Student: The target is an HPr family phosphocarrier from Succinatimonas hippei: MIEFSFRISDGKCIHTRPAGELAKLLSAFSSDVTIEHKNQVADGKNLMSLMSLNLRGGDVIKIQIHGTDEIKVQHQCEYFLLNNF

The starting binder is a nanobody, numbered sequentially along its chain: QVQLVESGGGLVQAGGSLRLSCAASGFTFSIRHGWWYRQAPGKEREWVAAILGRGGRTWYADSVKGRFTISRDNAKNTVYLQMNSLKPEDTAVYYCNVVIPKNPLIMIRYWGQGTQVTVSA

Modelled complex:
Amino acid sequence: MIEFSFRISDGKCIHTRPAGELAKLLSAFSSDVTIEHKNQVADGKNLMSLMSLNLRGGDVIKIQIHGTDEIKVQHQCEYFLLNNF
Amino acid sequence: QVQLVESGGGLVQAGGSLRLSCAASGFTFSIRHGWWYRQAPGKEREWVAAILGRGGRTWYADSVKGRFTISRDNAKNTVYLQMNSLKPEDTAVYYCNVVIPKNPLIMIRYWGQGTQVTVSA
């Protein structure tokens, strides 16, 4: 299992388009992916679940990945987060 | 009500062993993933071990692999952490937790109160 934290850039928020792109990216992999903010946990492969976190700039999220391709998922997820949030 | 109660912590010399227990109520571990985390003084809480609800597959952090074993007793609704070959670096408060659906879109992580493990040189 892999776990890492990410801080959303000031002036950014997760809205429908980037959340949908993230969910689509993560859905290409077999590993389970969860995104957590303050004990609320979302399915990283589910757009509506991600939107329900109501993330804003400055929020720190924790990402957990477990599965056979978890290292590849971590790299793709980190790259996406850094370039979009 | 979801409740998790850790027990079995204590003071032990380096090289020793302890077995932690996490007794659960309000849900069943047989269908939920069980997790152990730890937090040393001045450090962030870190993942240690996991056991999947279905199939019981186990996962370990590299720092504890080969020394710690997570297991589950479904009859007692309890998850265990067997800690062998303990090192002073393993000194921390150990927490179990579970993630439970609140609704179709969001899950909630619930934590126990923690149990102190102290490993002396």

How does it sit?

Tutor: The structures and binding outcomes here are all computational estimates, with nothing measured. The binder's CDR3 runs beside a target strand, its residues 107 and 109 making backbone hydrogen bonds with the target's Val41 and Asn39. Binder Leu105 and Ile106 rest against a target helix, and Arg109 forms a salt bridge with target Glu36. Nearby, the binder's Trp35 and Trp47 cover target Met1, while its Tyr37 hydrogen-bonds to target Glu3 and Gln64.

Student: Each round edits the running best, beginning with this design. What does M107A do?

Tutor: It is predicted to strengthen binding and is kept. Alanine gives up methionine's packing on target Val41 but preserves the backbone bond, and the binder's Ile106 and Arg109 gain contact with target Ala42 and Asn39. A smaller side chain may let the loop settle closer.

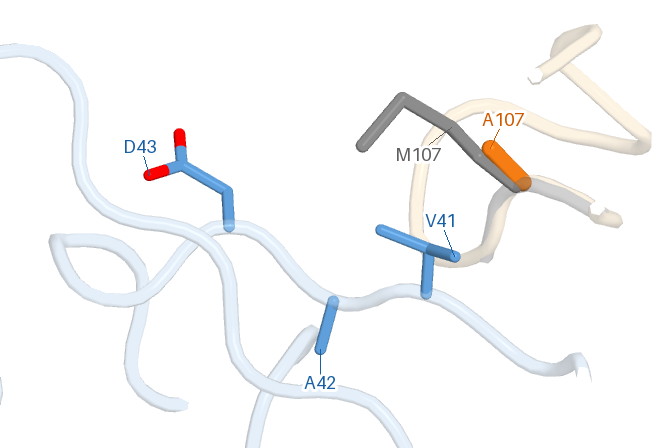
M107A beside target Val41, Ala42 and Asp43, with the old side chain gray, the new one orange and target residues blue. Here and below, any dashes link polar atoms that lie close in one sampled model; only those that persist from model to model count as bonds in the text.

Student: What about W35Y, in CDR1?

Tutor: It outperforms in silico and is carried forward. Tryptophan lay against the target's Met1, whereas tyrosine meets its His66. The smaller, more polar ring may fit this strand surface better.

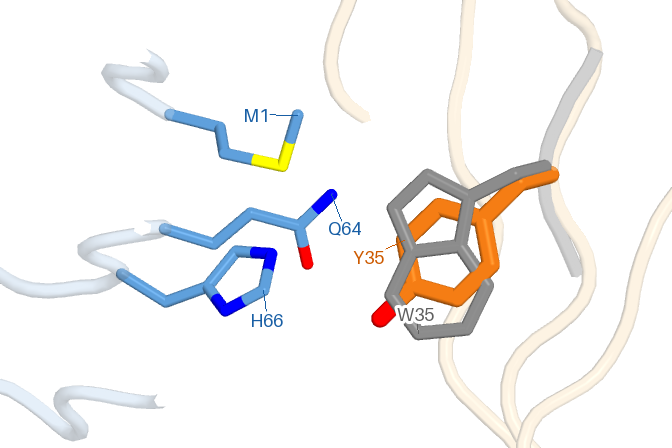
W35Y with target Met1, Gln64 and His66.

Student: And V99F, L105R and A107P together?

Tutor: They are predicted to impair binding severely and are dropped. No reliable placement emerges. Proline lacks the amide hydrogen for backbone pairing with target Val41, which makes it a suspect, though the bulkier residues at 99 and 105 could also matter.

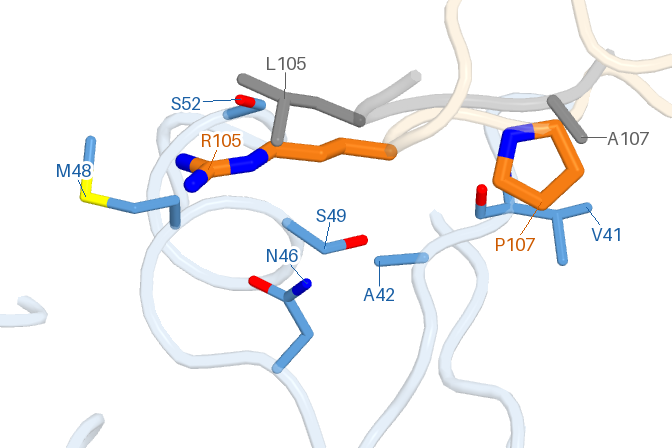
L105R and A107P laid onto the earlier pose, near target Val41, Met48 and Ser49.

Student: How do L105K, A107E and I108F fare?

Tutor: They are expected to reduce affinity sharply, so the running best stays. The nanobody is modelled in a different pose, with Lys105 and Glu107 pairing with the backbone of target Arg7 and Ser5, and Phe108 against target Ile2 and Phe4. These new contacts apparently cannot replace the original ones.

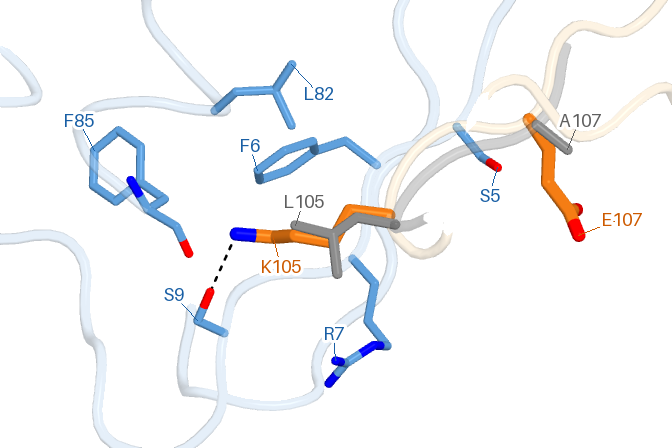
L105K and A107E near target Ser5, Phe6 and Arg7, with the old binder laid onto the new pose.

Student: Next come L105R, I108K and R109E.

Tutor: That set is computed to be highly unfavorable and is discarded. The binder finds no convincing position. Two hydrophobic side chains become charged, and Glu109 would face the target's Glu36, so repulsion is plausible, but no edit is isolated.

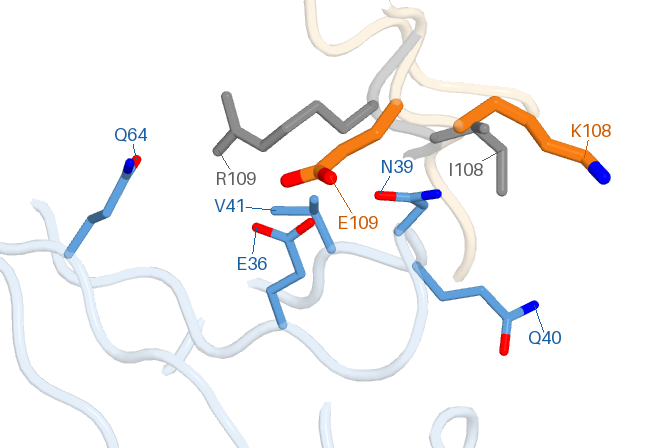
R109E and I108K laid onto the earlier pose, near target Glu36, Asn39 and Gln40.

Student: What happens with I106W, I108F and R109L?

Tutor: They underperform badly in silico and are set aside. The pose is again uncertain. Large rings may not fit where the isoleucines met the target's helix and Gln40, and leucine cannot make arginine's salt bridge.

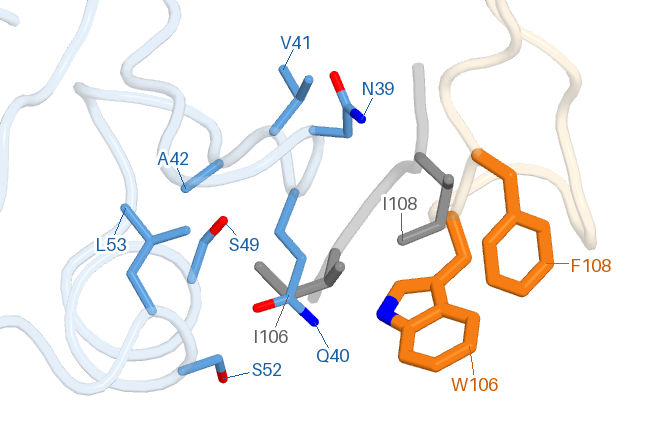
I106W and I108F laid onto the earlier pose, near target Gln40, Ser52 and Leu53.

Student: And V99A alone?

Tutor: Predicted binding is essentially unchanged, so valine stays. Alanine only grazes target Val41, while binder Tyr35 picks up target Met1. Valine's packing seems dispensable.

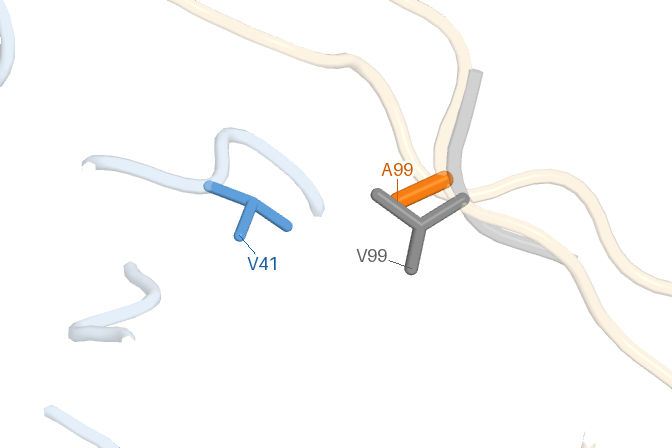
V99A beside target Val41.

Student: What do F29G, L105N and R109S do?

Tutor: They are predicted to improve binding and enter the running best. Asn105 retains leucine's contact with target Met48 and its backbone bond to target Ser49. Ser109 loses the salt bridge to target Glu36 and the bond to Gln64, but keeps the backbone pairing with Asn39. Binder Tyr35 now bonds to that Gln64, and both CDR3 isoleucines gain packing. Position 29 has no steady contact either way. The credit cannot be divided, but the salt bridge appears optional.

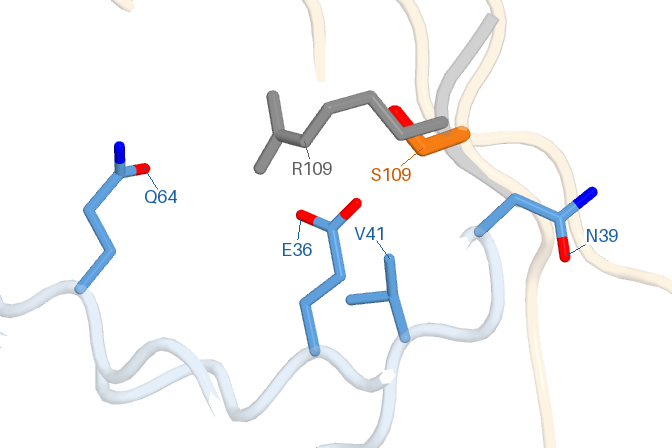
R109S with target Glu36, Asn39, Val41 and Gln64.

Student: What about the reversal, Y35W?

Tutor: It is predicted to weaken binding, so tyrosine remains. Tryptophan keeps the hydrogen bond to target Gln64, packs against it and adds a bond to target His66. Those contacts don't explain the result, but tyrosine is now favored in two backgrounds.

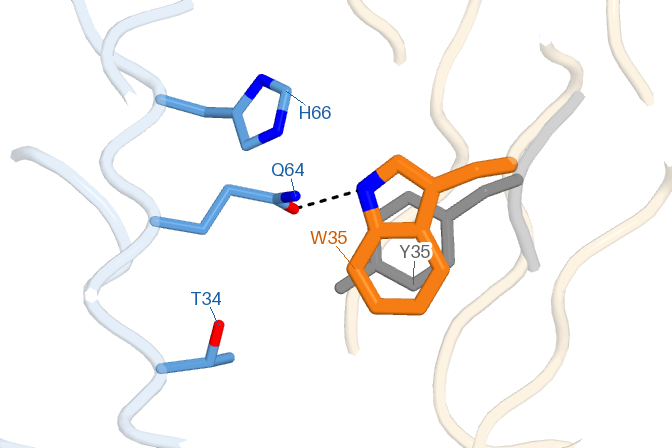
Y35W with target Thr34, Gln64 and His66.

Student: How about L52I, I106T and I108T?

Tutor: They are computed to be unfavorable and are not kept. Binder Ile106 spanned the target's Gln40, Val41, Ala42, Ser52 and Leu53, while threonine holds only Gln40. The binder's Thr108 loses target Gln40, and its Ile52 loses target His66. Shrinking the hydrophobic side chains of CDR3 probably contributes.

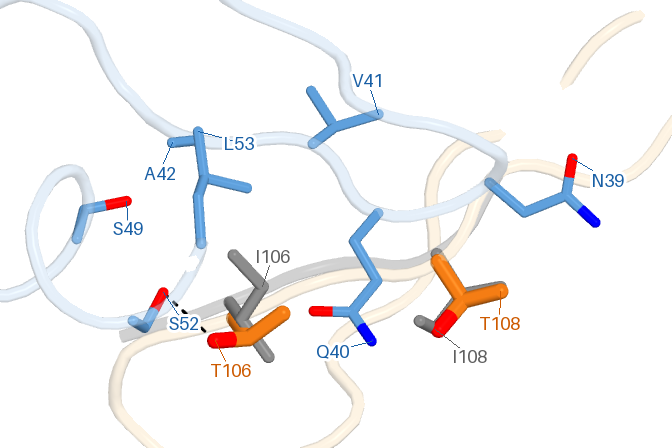
I106T and I108T with target Asn39, Gln40, Ser52 and Leu53.

Student: And L52M, N105Y and A107P?

Tutor: They are predicted to weaken binding greatly and are dropped. No dependable pose results. Proline could again disrupt pairing with target Val41, although the other edits may share the blame.

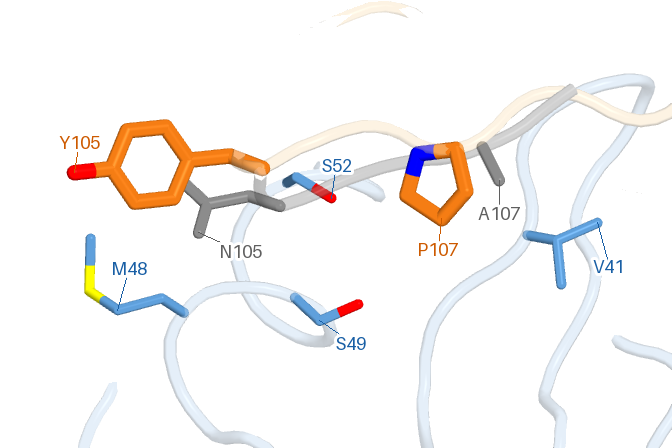
N105Y and A107P with target Val41, Met48, Ser49 and Ser52.

Student: What does A107V do by itself?

Tutor: It underperforms by a wide margin in silico, so alanine stays. The backbone bond to target Val41 survives, and binder Trp59 gains a bond to target Asp32. However, binder Asn105 lets go of target Met48 and Ser49, and Tyr35 loses target Gln64. The branched side chain may push the loop out of position, consistent with alanine also beating methionine.

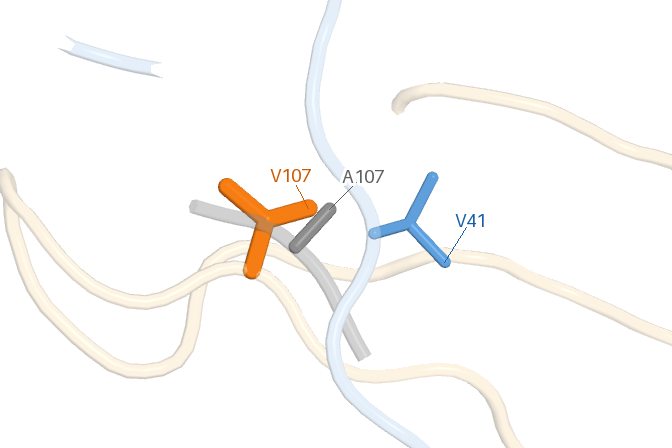
A107V beside target Val41.

Student: Now L52I, G55S and V99A?

Tutor: They are expected to enhance affinity and are carried forward. In CDR2, Ile52 contacts target Asp32 and His66 just as leucine did, and Ser55 makes no lasting contact. Ala99 only brushes target Val41. Binder His33, Trp59 and Ser109 gain contacts with target Thr34, Asp32 and Asn39 respectively, while Tyr35 loses its bond to target Gln64. A subtle repositioning may be responsible, with no single edit identifiable as the cause.

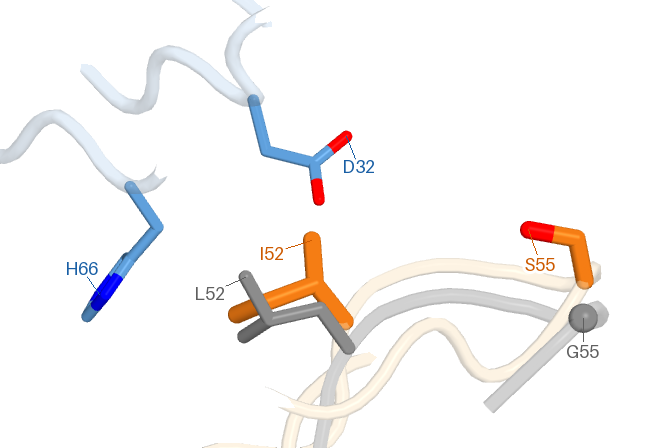
L52I and G55S with target Asp32 and His66.

Student: What follows from A50E, I106L and S109R?

Tutor: They are predicted to impair binding heavily and are discarded. Binder Glu50 bonds to target His66, and Arg109 restores the salt bridge with target Glu36. But Leu106 loses target Val41, Tyr37 loses target Gln64, and Ile52 loses target His66. The new polar contacts may come at the expense of the surrounding fit.

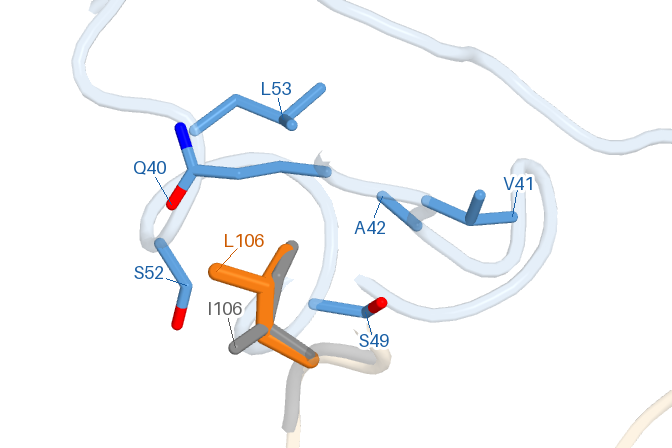
I106L with target Gln40, Val41, Ala42, Ser52 and Leu53.

Student: And I106M?

Tutor: It is expected to reduce affinity, so isoleucine stays. Methionine packs only on target Gln40, losing the helix and the rest of the strand, although binder Asn105 gains a backbone bond to target Ser52. Isoleucine's branched shape seems to matter beyond its hydrophobicity.

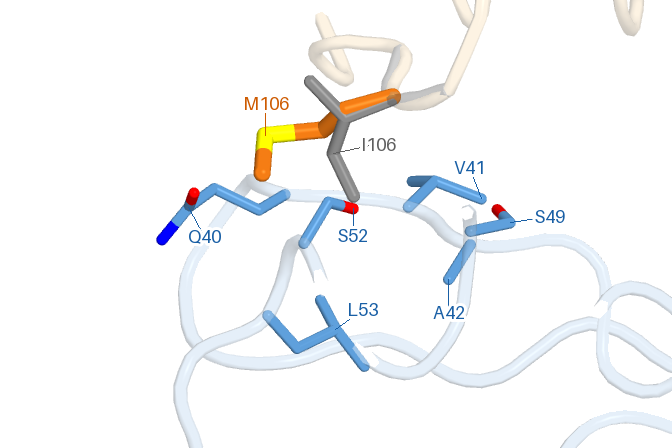
I106M with target Gln40, Val41, Ala42, Ser52 and Leu53.

Student: What about A50K?

Tutor: It is computed to be strongly unfavorable and is dropped. Alanine lay just within reach of target His66, and with lysine no credible pose is found. Together with the glutamate variant, this suggests little tolerance for a long, charged side chain here.

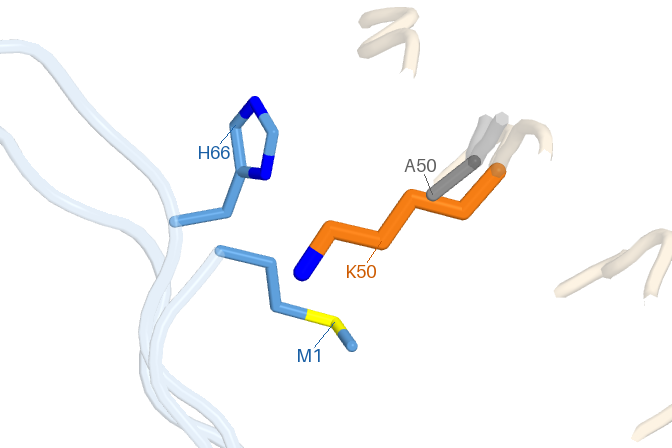
A50K with target Met1 and His66.

Student: How do R57K, W59Y and S109K compare?

Tutor: They perform about equally in silico, leaving the running best unchanged. Binder Lys57 gives up arginine's salt bridge to target Asp32 and its bond to the backbone of target Ser30. Tyr59 preserves tryptophan's contacts with target Asp32, His66 and Gly67, and Lys109 forms a salt bridge with target Glu36. Gains and losses may cancel.

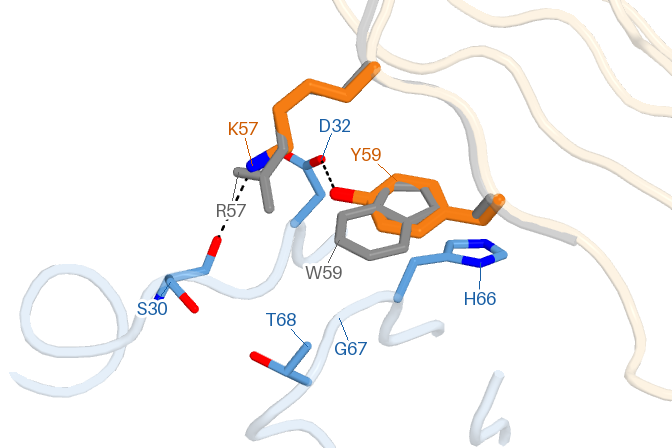
W59Y and R57K with target Ser30, Asp32, His66 and Gly67.

Student: Which design is best overall?

Tutor: The one carrying F29G, W35Y, L52I, G55S, V99A, L105N, M107A and R109S. It is predicted to bind far better than the start, with a confidently modelled interface.

Its sequence is: QVQLVESGGGLVQAGGSLRLSCAASGFTGSIRHGYWYRQAPGKEREWVAAIIGRSGRTWYADSVKGRFTISRDNAKNTVYLQMNSLKPEDTAVYYCNVAIPKNPNIAISYWGQGTQVTVSA

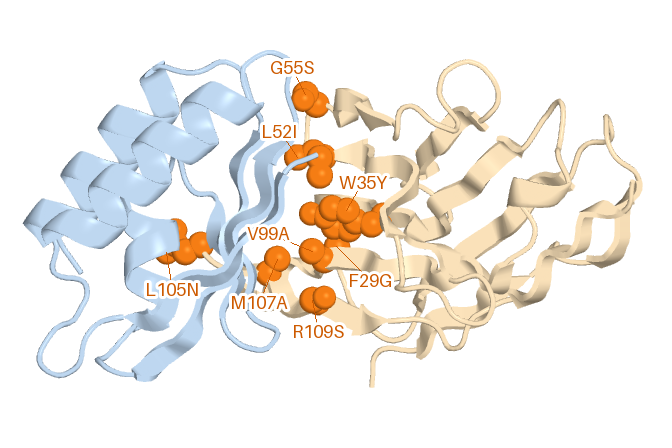
The whole final complex, with the target pale blue, the binder pale orange and side chains that differ from the start as orange spheres.

Student: So what does this target want from a binder?

Tutor: The predictions favor a CDR3 whose residues 107 and 109 pair through their backbones with target Val41 and Asn39. They prefer alanine at binder position 107 and isoleucine at 106, bridging the target's strand and helix. Ile108 lies on target Asn39 and Gln40, Asn105 suffices against the helix, and 109 can be serine, without a salt bridge.

On the neighboring surface, they favor tyrosine over tryptophan at binder position 35 and a small residue at 50. The binder's Ile52, Arg57 and an aromatic residue at 59 cover the patch around target Asp32 and His66, while its framework Tyr37 and Trp47 hold target Gln64 and Met1.

They argue against valine or methionine at 107, methionine at 106 and lysine at 50. Proline at 107 and clusters of new charged or bulky residues in CDR3 also look risky, though that evidence comes only from combined edits.